Designing a nanobody against a phosphatidylglycerol/phosphatidylinositol transfer protein

The target is a phosphatidylglycerol/phosphatidylinositol transfer protein from Gigasporaceae.

Target sequence: MNQKFILAFILLVALSNPYDHFNIIVSPDPLIPGQNATFSVSGTLKQDITNNGVLIIEFQNQYFVPVGVDPTTSVPQTTAGNQFNVIFELKVPPNLPSSYNILAMIENGDVPIGCAIAQVN

Starting nanobody, numbered sequentially along the chain: QVQLVESGGGLVQAGGSLRLSCAASGYLSPDTMMGWFRQAPGKEREGVAAMLILFEITLYADSVKGRFTISRDKGKNTVYLQMDSLKPEDTATYYCAAYIFRDTSDGGYHWGQGTQVTVSS

A model of the two together, with the target as the first chain:
Amino acid sequence: MNQKFILAFILLVALSNPYDHFNIIVSPDPLIPGQNATFSVSGTLKQDITNNGVLIIEFQNQYFVPVGVDPTTSVPQTTAGNQFNVIFELKVPPNLPSSYNILAMIENGDVPIGCAIAQVN
Amino acid sequence: QVQLVESGGGLVQAGGSLRLSCAASGYLSPDTMMGWFRQAPGKEREGVAAMLILFEITLYADSVKGRFTISRDKGKNTVYLQMDSLKPEDTATYYCAAYIFRDTSDGGYHWGQGTQVTVSS
Repeated sequence: MNQKFILAFILLVALSNPYDHFNIIVSPDPLIPGQNATFSVSGTLKQDITNNGVLIIEFQNQYFVPVGVDPTTSVPQTTAGNQFNVIFELKVPPNLPSSYNILAMIENGDVPIGCAIAQVN
Repeated sequence: QVQLVESGGGLVQAGGSLRLSCAASGYLSPDTMMGWFRQAPGKEREGVAAMLILFEITLYADSVKGRFTISRDKGKNTVYLQMDSLKPEDTATYYCAAYIFRDTSDGGYHWGQGTQVTVSS
């Protein structure tokens, strides 16, 4: 296999996962069931977010089952290659158990862009 | 609609390794989570590891972090659980599950029949 084919395989493997793994920071940490909290989701984009960007938050119990509804907020328009930071204030489900997961998904017009996750306990 | 076929359970000595496989058939939406739960006699079923398939984002129970690895076969609806450094307390029936991330209104959980893992001291 010549060096051009080896480079092409390496590039294809590097691009095989087009979706970003973002950072998520919550405040307060740990979350307090039934109270408001701030969720900061940030990262560098591989794909554009146009005027149809949304951030979706899902809380899950220890069985990976959603707790409550999945709140959403709009995400500002951002060009690929740039850093973004979205801040979302929302009420923590009052029935959030002591062990839980937080999934944050960013979509652009129903197209998945990237995710962040936090596990507690 | 979703059917799960598990394999790879068995008897192993403490410190040993096993790899579980779960093949899913039927439609899986981009939001599908697949994962592993376990239940020992006299205990409640607990989550072990899960993956949000599209993003390859993983979740682990604290008791298995660093020892178990969930992975998938790209291009197939198959997830694996590599279990290393096995302990007698890992003895349980292991269940594969598939779950749709944002929509559980129709009972979006599908379970495999389980495979026994027994770790002898």

All structures and outcomes here are computed predictions, and none has been tested by experiment.

Is predicted binding worse or better with I57T+F101H? Worse, most likely. Binder Ile57 in CDR2 and Phe101 in CDR3 both become more polar. Neither design settles into a reliable pose, so contacts cannot explain the loss, and the starting nanobody remains the current lead.

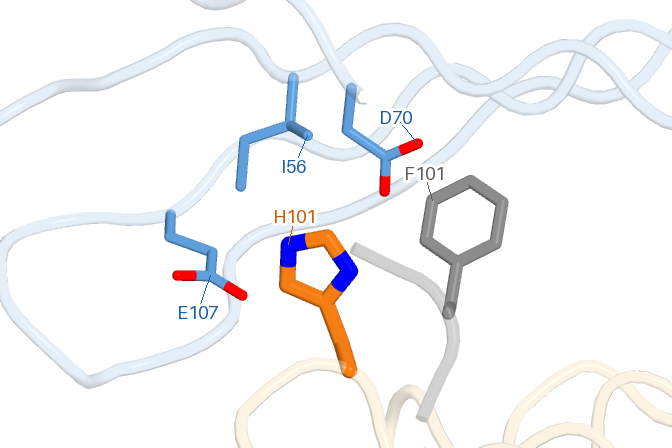
F101H near target Ile56, Asp70 and Glu107, with the old binder laid onto the new pose, the old side chain gray, the new one orange and target residues blue. These views use one predicted model apiece and draw its polar contacts as dashes; a bond that most other predictions lack is treated as absent in the text.

Would F55Y strengthen the binder's modelled grip? No, it stays roughly where it was. The substitution adds a hydroxyl to an aromatic ring in CDR2, but the binder's placement is still uncertain, and the change is dropped.

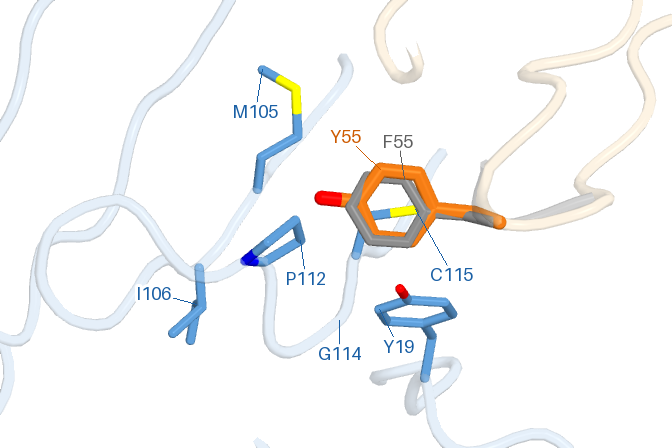
F55Y with target Tyr19, Met105, Pro112 and Cys115.

Is the L54P variant predicted to be a poorer binder than the current lead? No, an equivalent one. The new CDR2 proline rests against target Pro112, whereas the leucine version has no dependable pose. That contact brings no clear gain, so Leu54 stays.

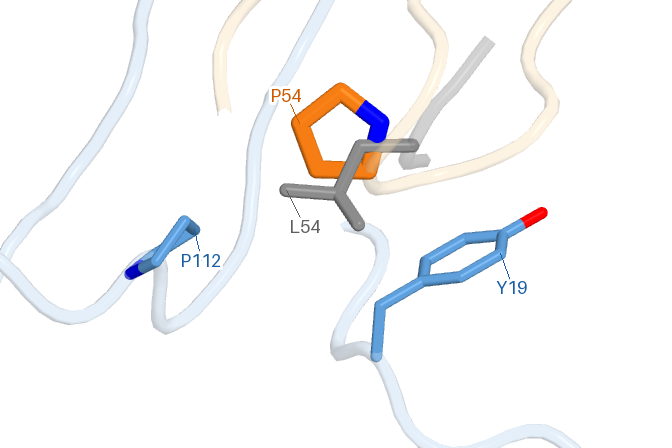
L54P beside target Tyr19 and Pro112.

Would you expect I57A to help this binder engage the target? Yes, it should help greatly. The previously unsettled binder now has a defined pose, with Ala57 in CDR2 against Ile117 on a target strand. A methyl group plausibly fits where the branched isoleucine kept the surfaces apart. This variant becomes the current lead.

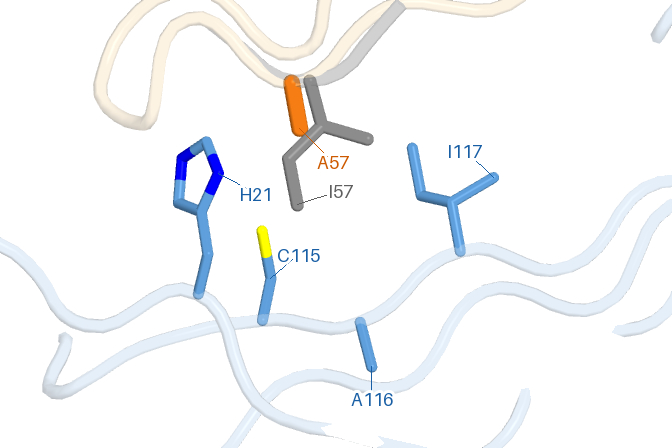
I57A with target His21, Cys115, Ala116 and Ile117.

Does D31N+R102G weaken or strengthen predicted binding? It strengthens it. In CDR1, Asn31 keeps the aspartate's contact with target Met105 without placing a negative charge near target Glu107. In CDR3, Arg102 had touched target Ile56 and formed a salt bridge with Glu107, while Gly102 hydrogen-bonds through its backbone to target Glu58 and Asp70. Binder Thr104 also reaches target Pro66. Less repulsion and a closer-fitting loop may both contribute, though this trial cannot separate them. Both substitutions join the current lead.

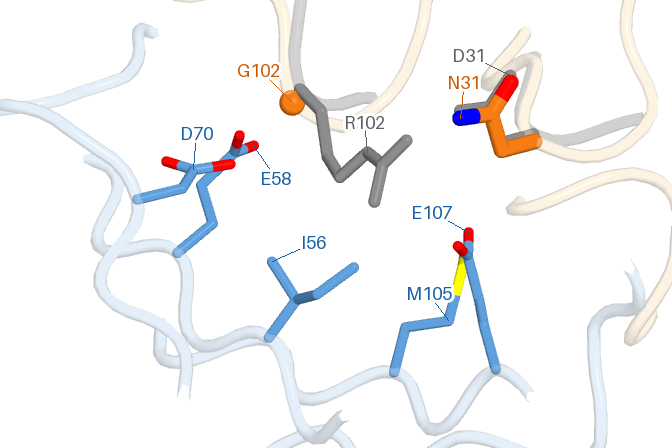
D31N+R102G with target Ile56, Glu58, Asp70, Met105 and Glu107.

Does L59Y improve binding in the model? No, it makes it far worse. Binder Leu59 in CDR2 nestles among target Phe64, Asn101, Leu103, Ile117 and Gln119, and with tyrosine there the binder has no reliable pose. The large, rigid ring probably cannot fit this site, so leucine stays.

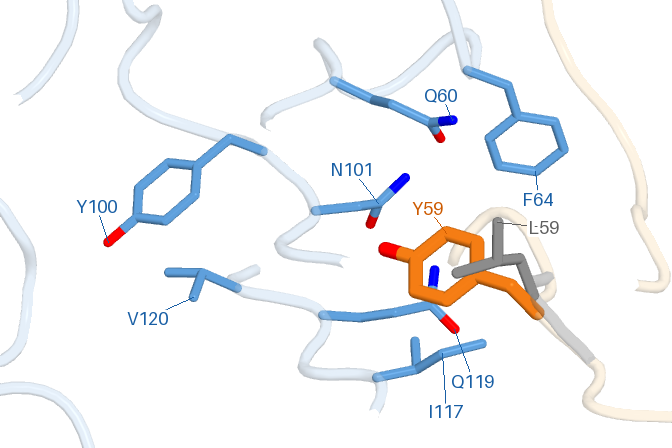
L59Y laid onto the earlier design's pose, near target Phe64, Asn101, Ile117 and Gln119.

With Y99R, does computed binding get worse or better? Better, most likely. Tyr99 in CDR3 hydrogen-bonds to target Glu58 and lies against it and Pro66. Arginine keeps the Pro66 contact and forms a salt bridge with Glu58, suggesting that a positive charge suits this acidic spot. Binder Leu52 also gains contact with target Met105, while Gly102 loses its backbone bond to Glu58. Arg99 is carried forward.

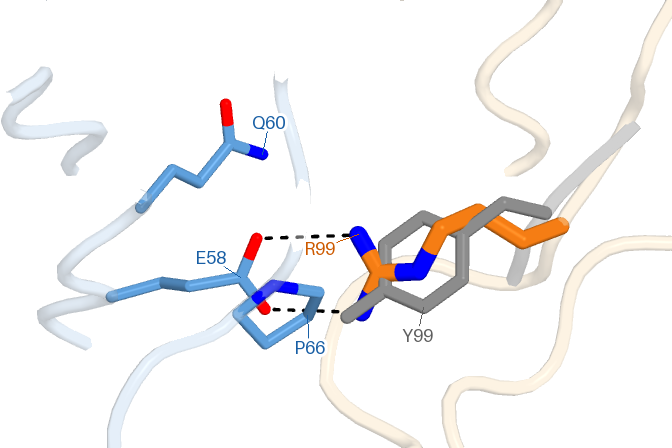
Y99R facing target Glu58, Gln60 and Pro66.

Would G102R tighten the predicted grip? No, it weakens it. Binder Gly102 now only grazes target Glu58 and Asp70. The restored arginine touches target Ile56 and Asp70 and regains its salt bridge with Glu107, but binder Met33 loses target Leu103 and binder Phe55 loses target Ile113. The long side chain seems to disturb hydrophobic packing worth more than the charge pair. Glycine stays.

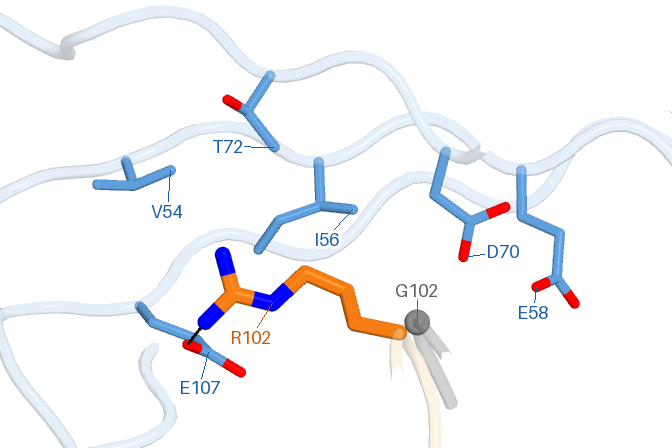
G102R among target Ile56, Glu58, Asp70 and Glu107.

Is the L54I variant a poorer binder in the model than the current lead? No, an equivalent one. Like leucine, isoleucine lies against target Tyr19 and Pro112. Binder Leu52 loses target Met105 and binder Phe55 loses target Ile113, at no evident cost. The current lead is unchanged.

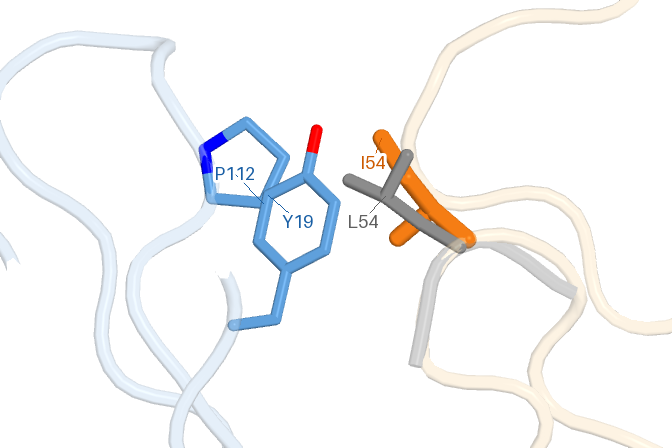
L54I with target Tyr19 and Pro112.

Would you expect D103E to help engagement? No, predicted engagement seems unaffected. Neither acid at this CDR3 position makes a lasting contact with the target, so the extra length presumably has nothing to act on. Asp103 stays.

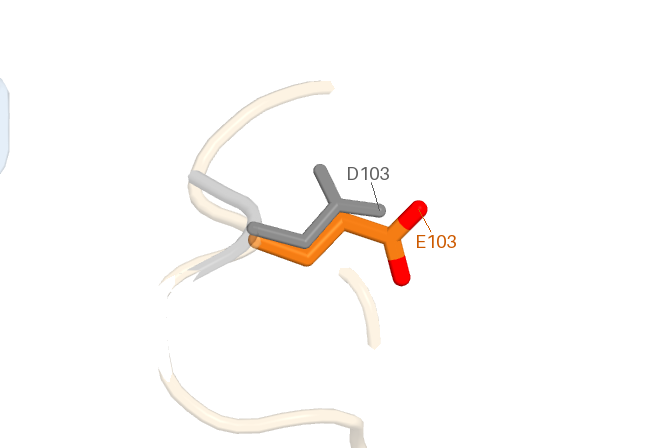
D103E, with no target residue close enough to draw.

Does A57S weaken or strengthen modelled binding? Neither; it holds steady. Serine keeps the contact with target Ile117 and adds a hydrogen bond to target His21. The bond may only repay the cost of taking a hydroxyl out of water, and small size seems to matter more here. Alanine is retained.

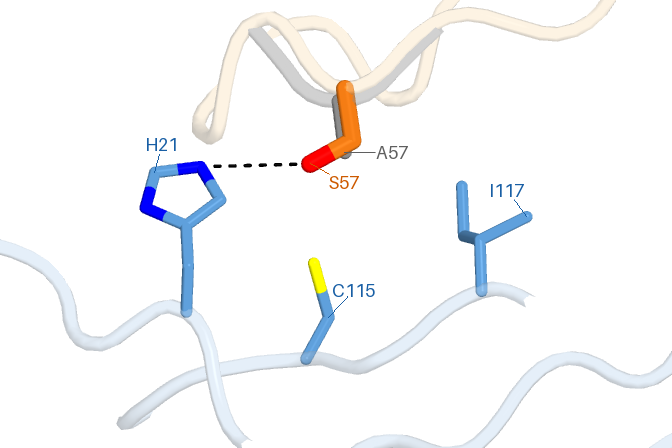
A57S with target His21, Cys115 and Ile117.

Does L54F improve predicted binding? No, it is roughly neutral. Phenylalanine still meets target Tyr19 but gives up Pro112, and binder Phe55 loses target Ile113. The extra bulk earns no place in the current lead.

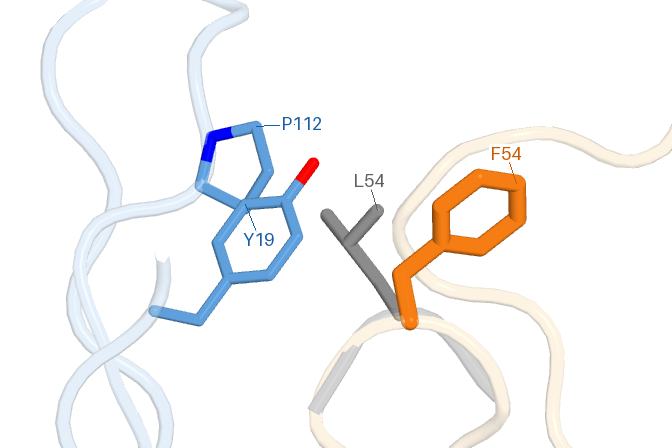
L54F near target Tyr19 and Pro112.

Is binding predicted to get worse or better with E56Q? Most likely neither. Both glutamate and glutamine at this CDR2 position only brush target His21, so the charge appears to matter little. The binder keeps Glu56.

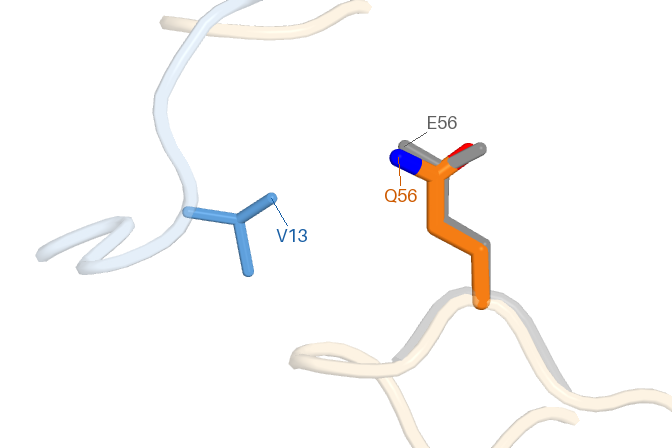
E56Q near target Val13, with the old binder laid onto the new pose.

Would L59F strengthen the computed grip? No, it weakens it. Phenylalanine keeps target Phe64, Ile117 and Gln119 and picks up Gln60, but loses leucine's contacts with Asn101 and Leu103. Since tyrosine also fares badly, the site probably suits a compact aliphatic side chain better than a flat ring. Leu59 stays.

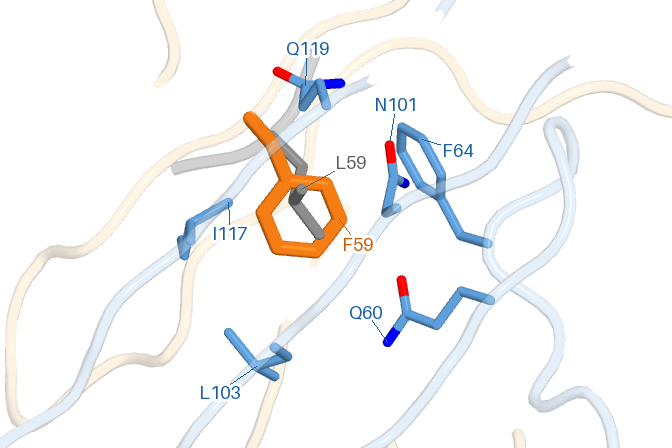
L59F among target Gln60, Phe64, Asn101, Leu103, Ile117 and Gln119.

Is the T58E variant expected to bind more poorly than the current lead? No, about equally well. Threonine and glutamate at this CDR2 position both make only glancing contact with target Ile117 and Gln119, so the new charge apparently finds no partner. It is not kept.

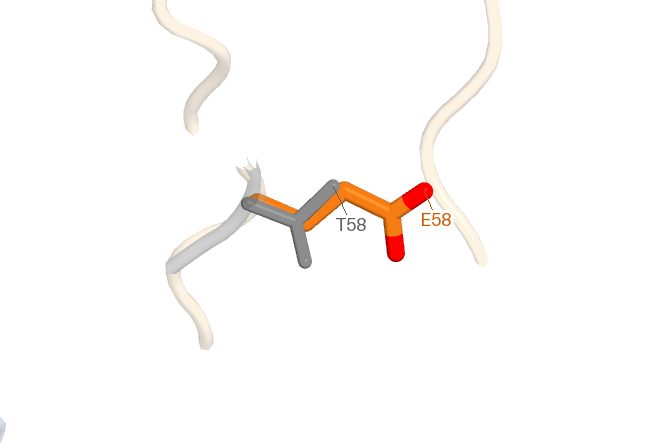
T58E, shown without any target residue because none is near enough.

Would you expect R99L+T104L to help the binder engage the target? No, it should hinder engagement. In CDR3, Leu99 cannot form arginine's salt bridge and only skims target Glu58 and Pro66, while Leu104 touches Pro66 as threonine does. Binder Gly47 gains a backbone hydrogen bond with target Tyr63, but binder Leu52 loses target Met105 and binder Leu59 loses target Leu103. The missing salt bridge is a plausible cause, though the substitutions are not tested separately. Both are dropped.

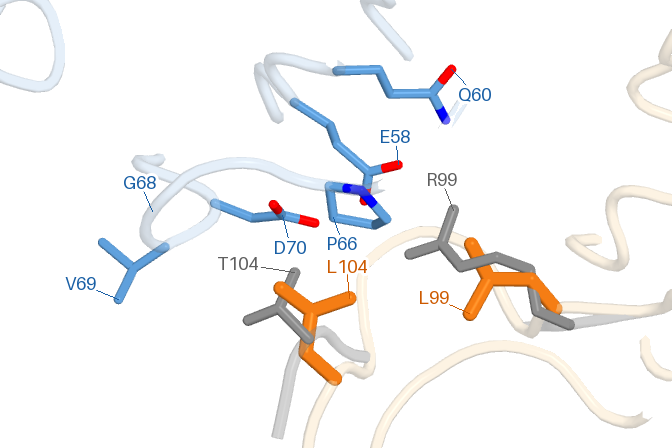
R99L+T104L with target Glu58, Gln60, Pro66 and Asp70.

Does L54A weaken or strengthen predicted binding? Neither; it is steady. Alanine loses target Pro112 and hardly reaches Tyr19, while binder Asn31 gains a hydrogen bond to target Glu107. Either that bond compensates or, as the other substitutions here suggest, position 54 contributes little. Leucine stays.

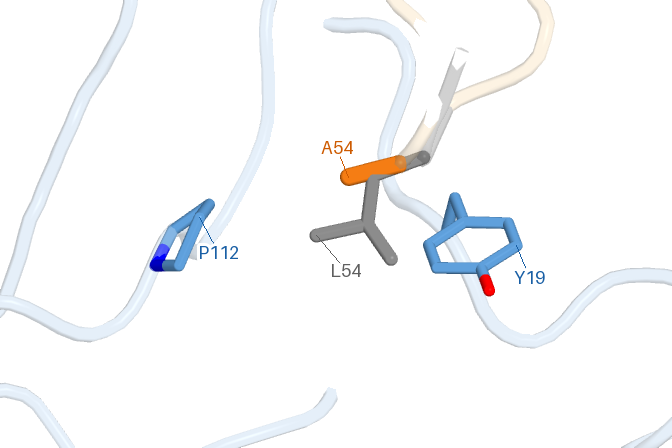
L54A beside target Tyr19 and Pro112.

Does L52H+L54I improve modelled binding? No, it makes it worse. Leu52 in CDR2 covers target Leu103, Met105 and Cys115, whereas histidine keeps only Met105. Binder Ile54 has no lasting target contact, although binder Asn31 again bonds to target Glu107. Because L54I alone is neutral, the likelier cause is the polar histidine on a hydrophobic patch. Neither substitution is kept.

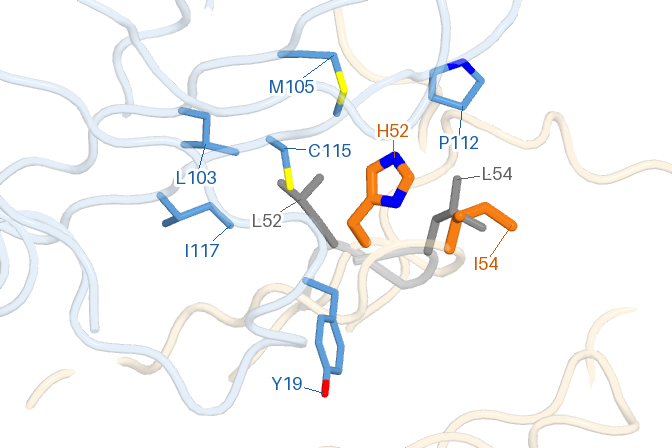
L52H+L54I with target Tyr19, Leu103, Met105, Pro112 and Cys115.

The best design overall carries D31N+I57A+Y99R+R102G. It has a confidently modelled interface and is predicted to bind far better than the starting nanobody.

Final sequence: QVQLVESGGGLVQAGGSLRLSCAASGYLSPNTMMGWFRQAPGKEREGVAAMLILFEATLYADSVKGRFTISRDKGKNTVYLQMDSLKPEDTATYYCAARIFGDTSDGGYHWGQGTQVTVSS

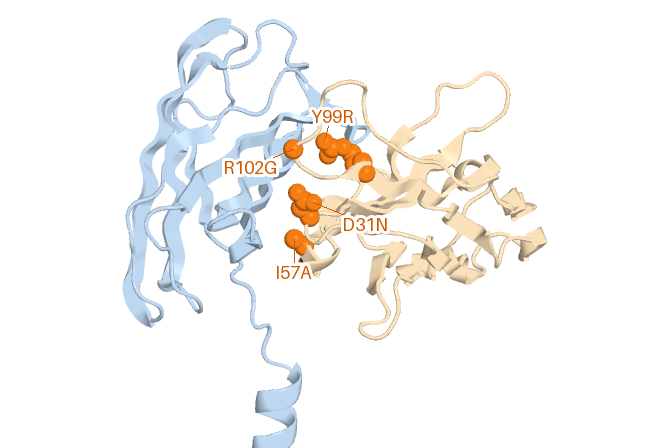
The whole final complex, with the target pale blue, the binder pale orange and side chains that differ from the start as orange spheres.

The predictions favor a binder that lays CDR2 closely against the target's hydrophobic strands. That means leucine at binder position 52 over target Leu103, Met105 and Cys115, alanine or serine at 57 against Ile117, and leucine at 59 between Phe64, Leu103 and Ile117. Binder Phe55 adds broad contact with target Tyr19, Met105 and Pro112 through Cys115, and binder Phe101 covers target Ile56, Glu58, Leu103 and Met105, though the trials do not establish what either ring is worth. Framework residues extend the interface to target Tyr63, Phe64, Gln119 and Asn121.

At the target's acidic residues, the predictions favor arginine at binder position 99 to pair with Glu58, glycine at 102, and possibly a neutral residue at 31 near Glu107. Binder positions 54, 56, 58 and 103 tolerate the substitutions tried. The predictions argue against isoleucine at 57, aromatic rings at 59 and probably histidine at 52, and against arginine at 102, whose salt bridge comes with lost packing elsewhere.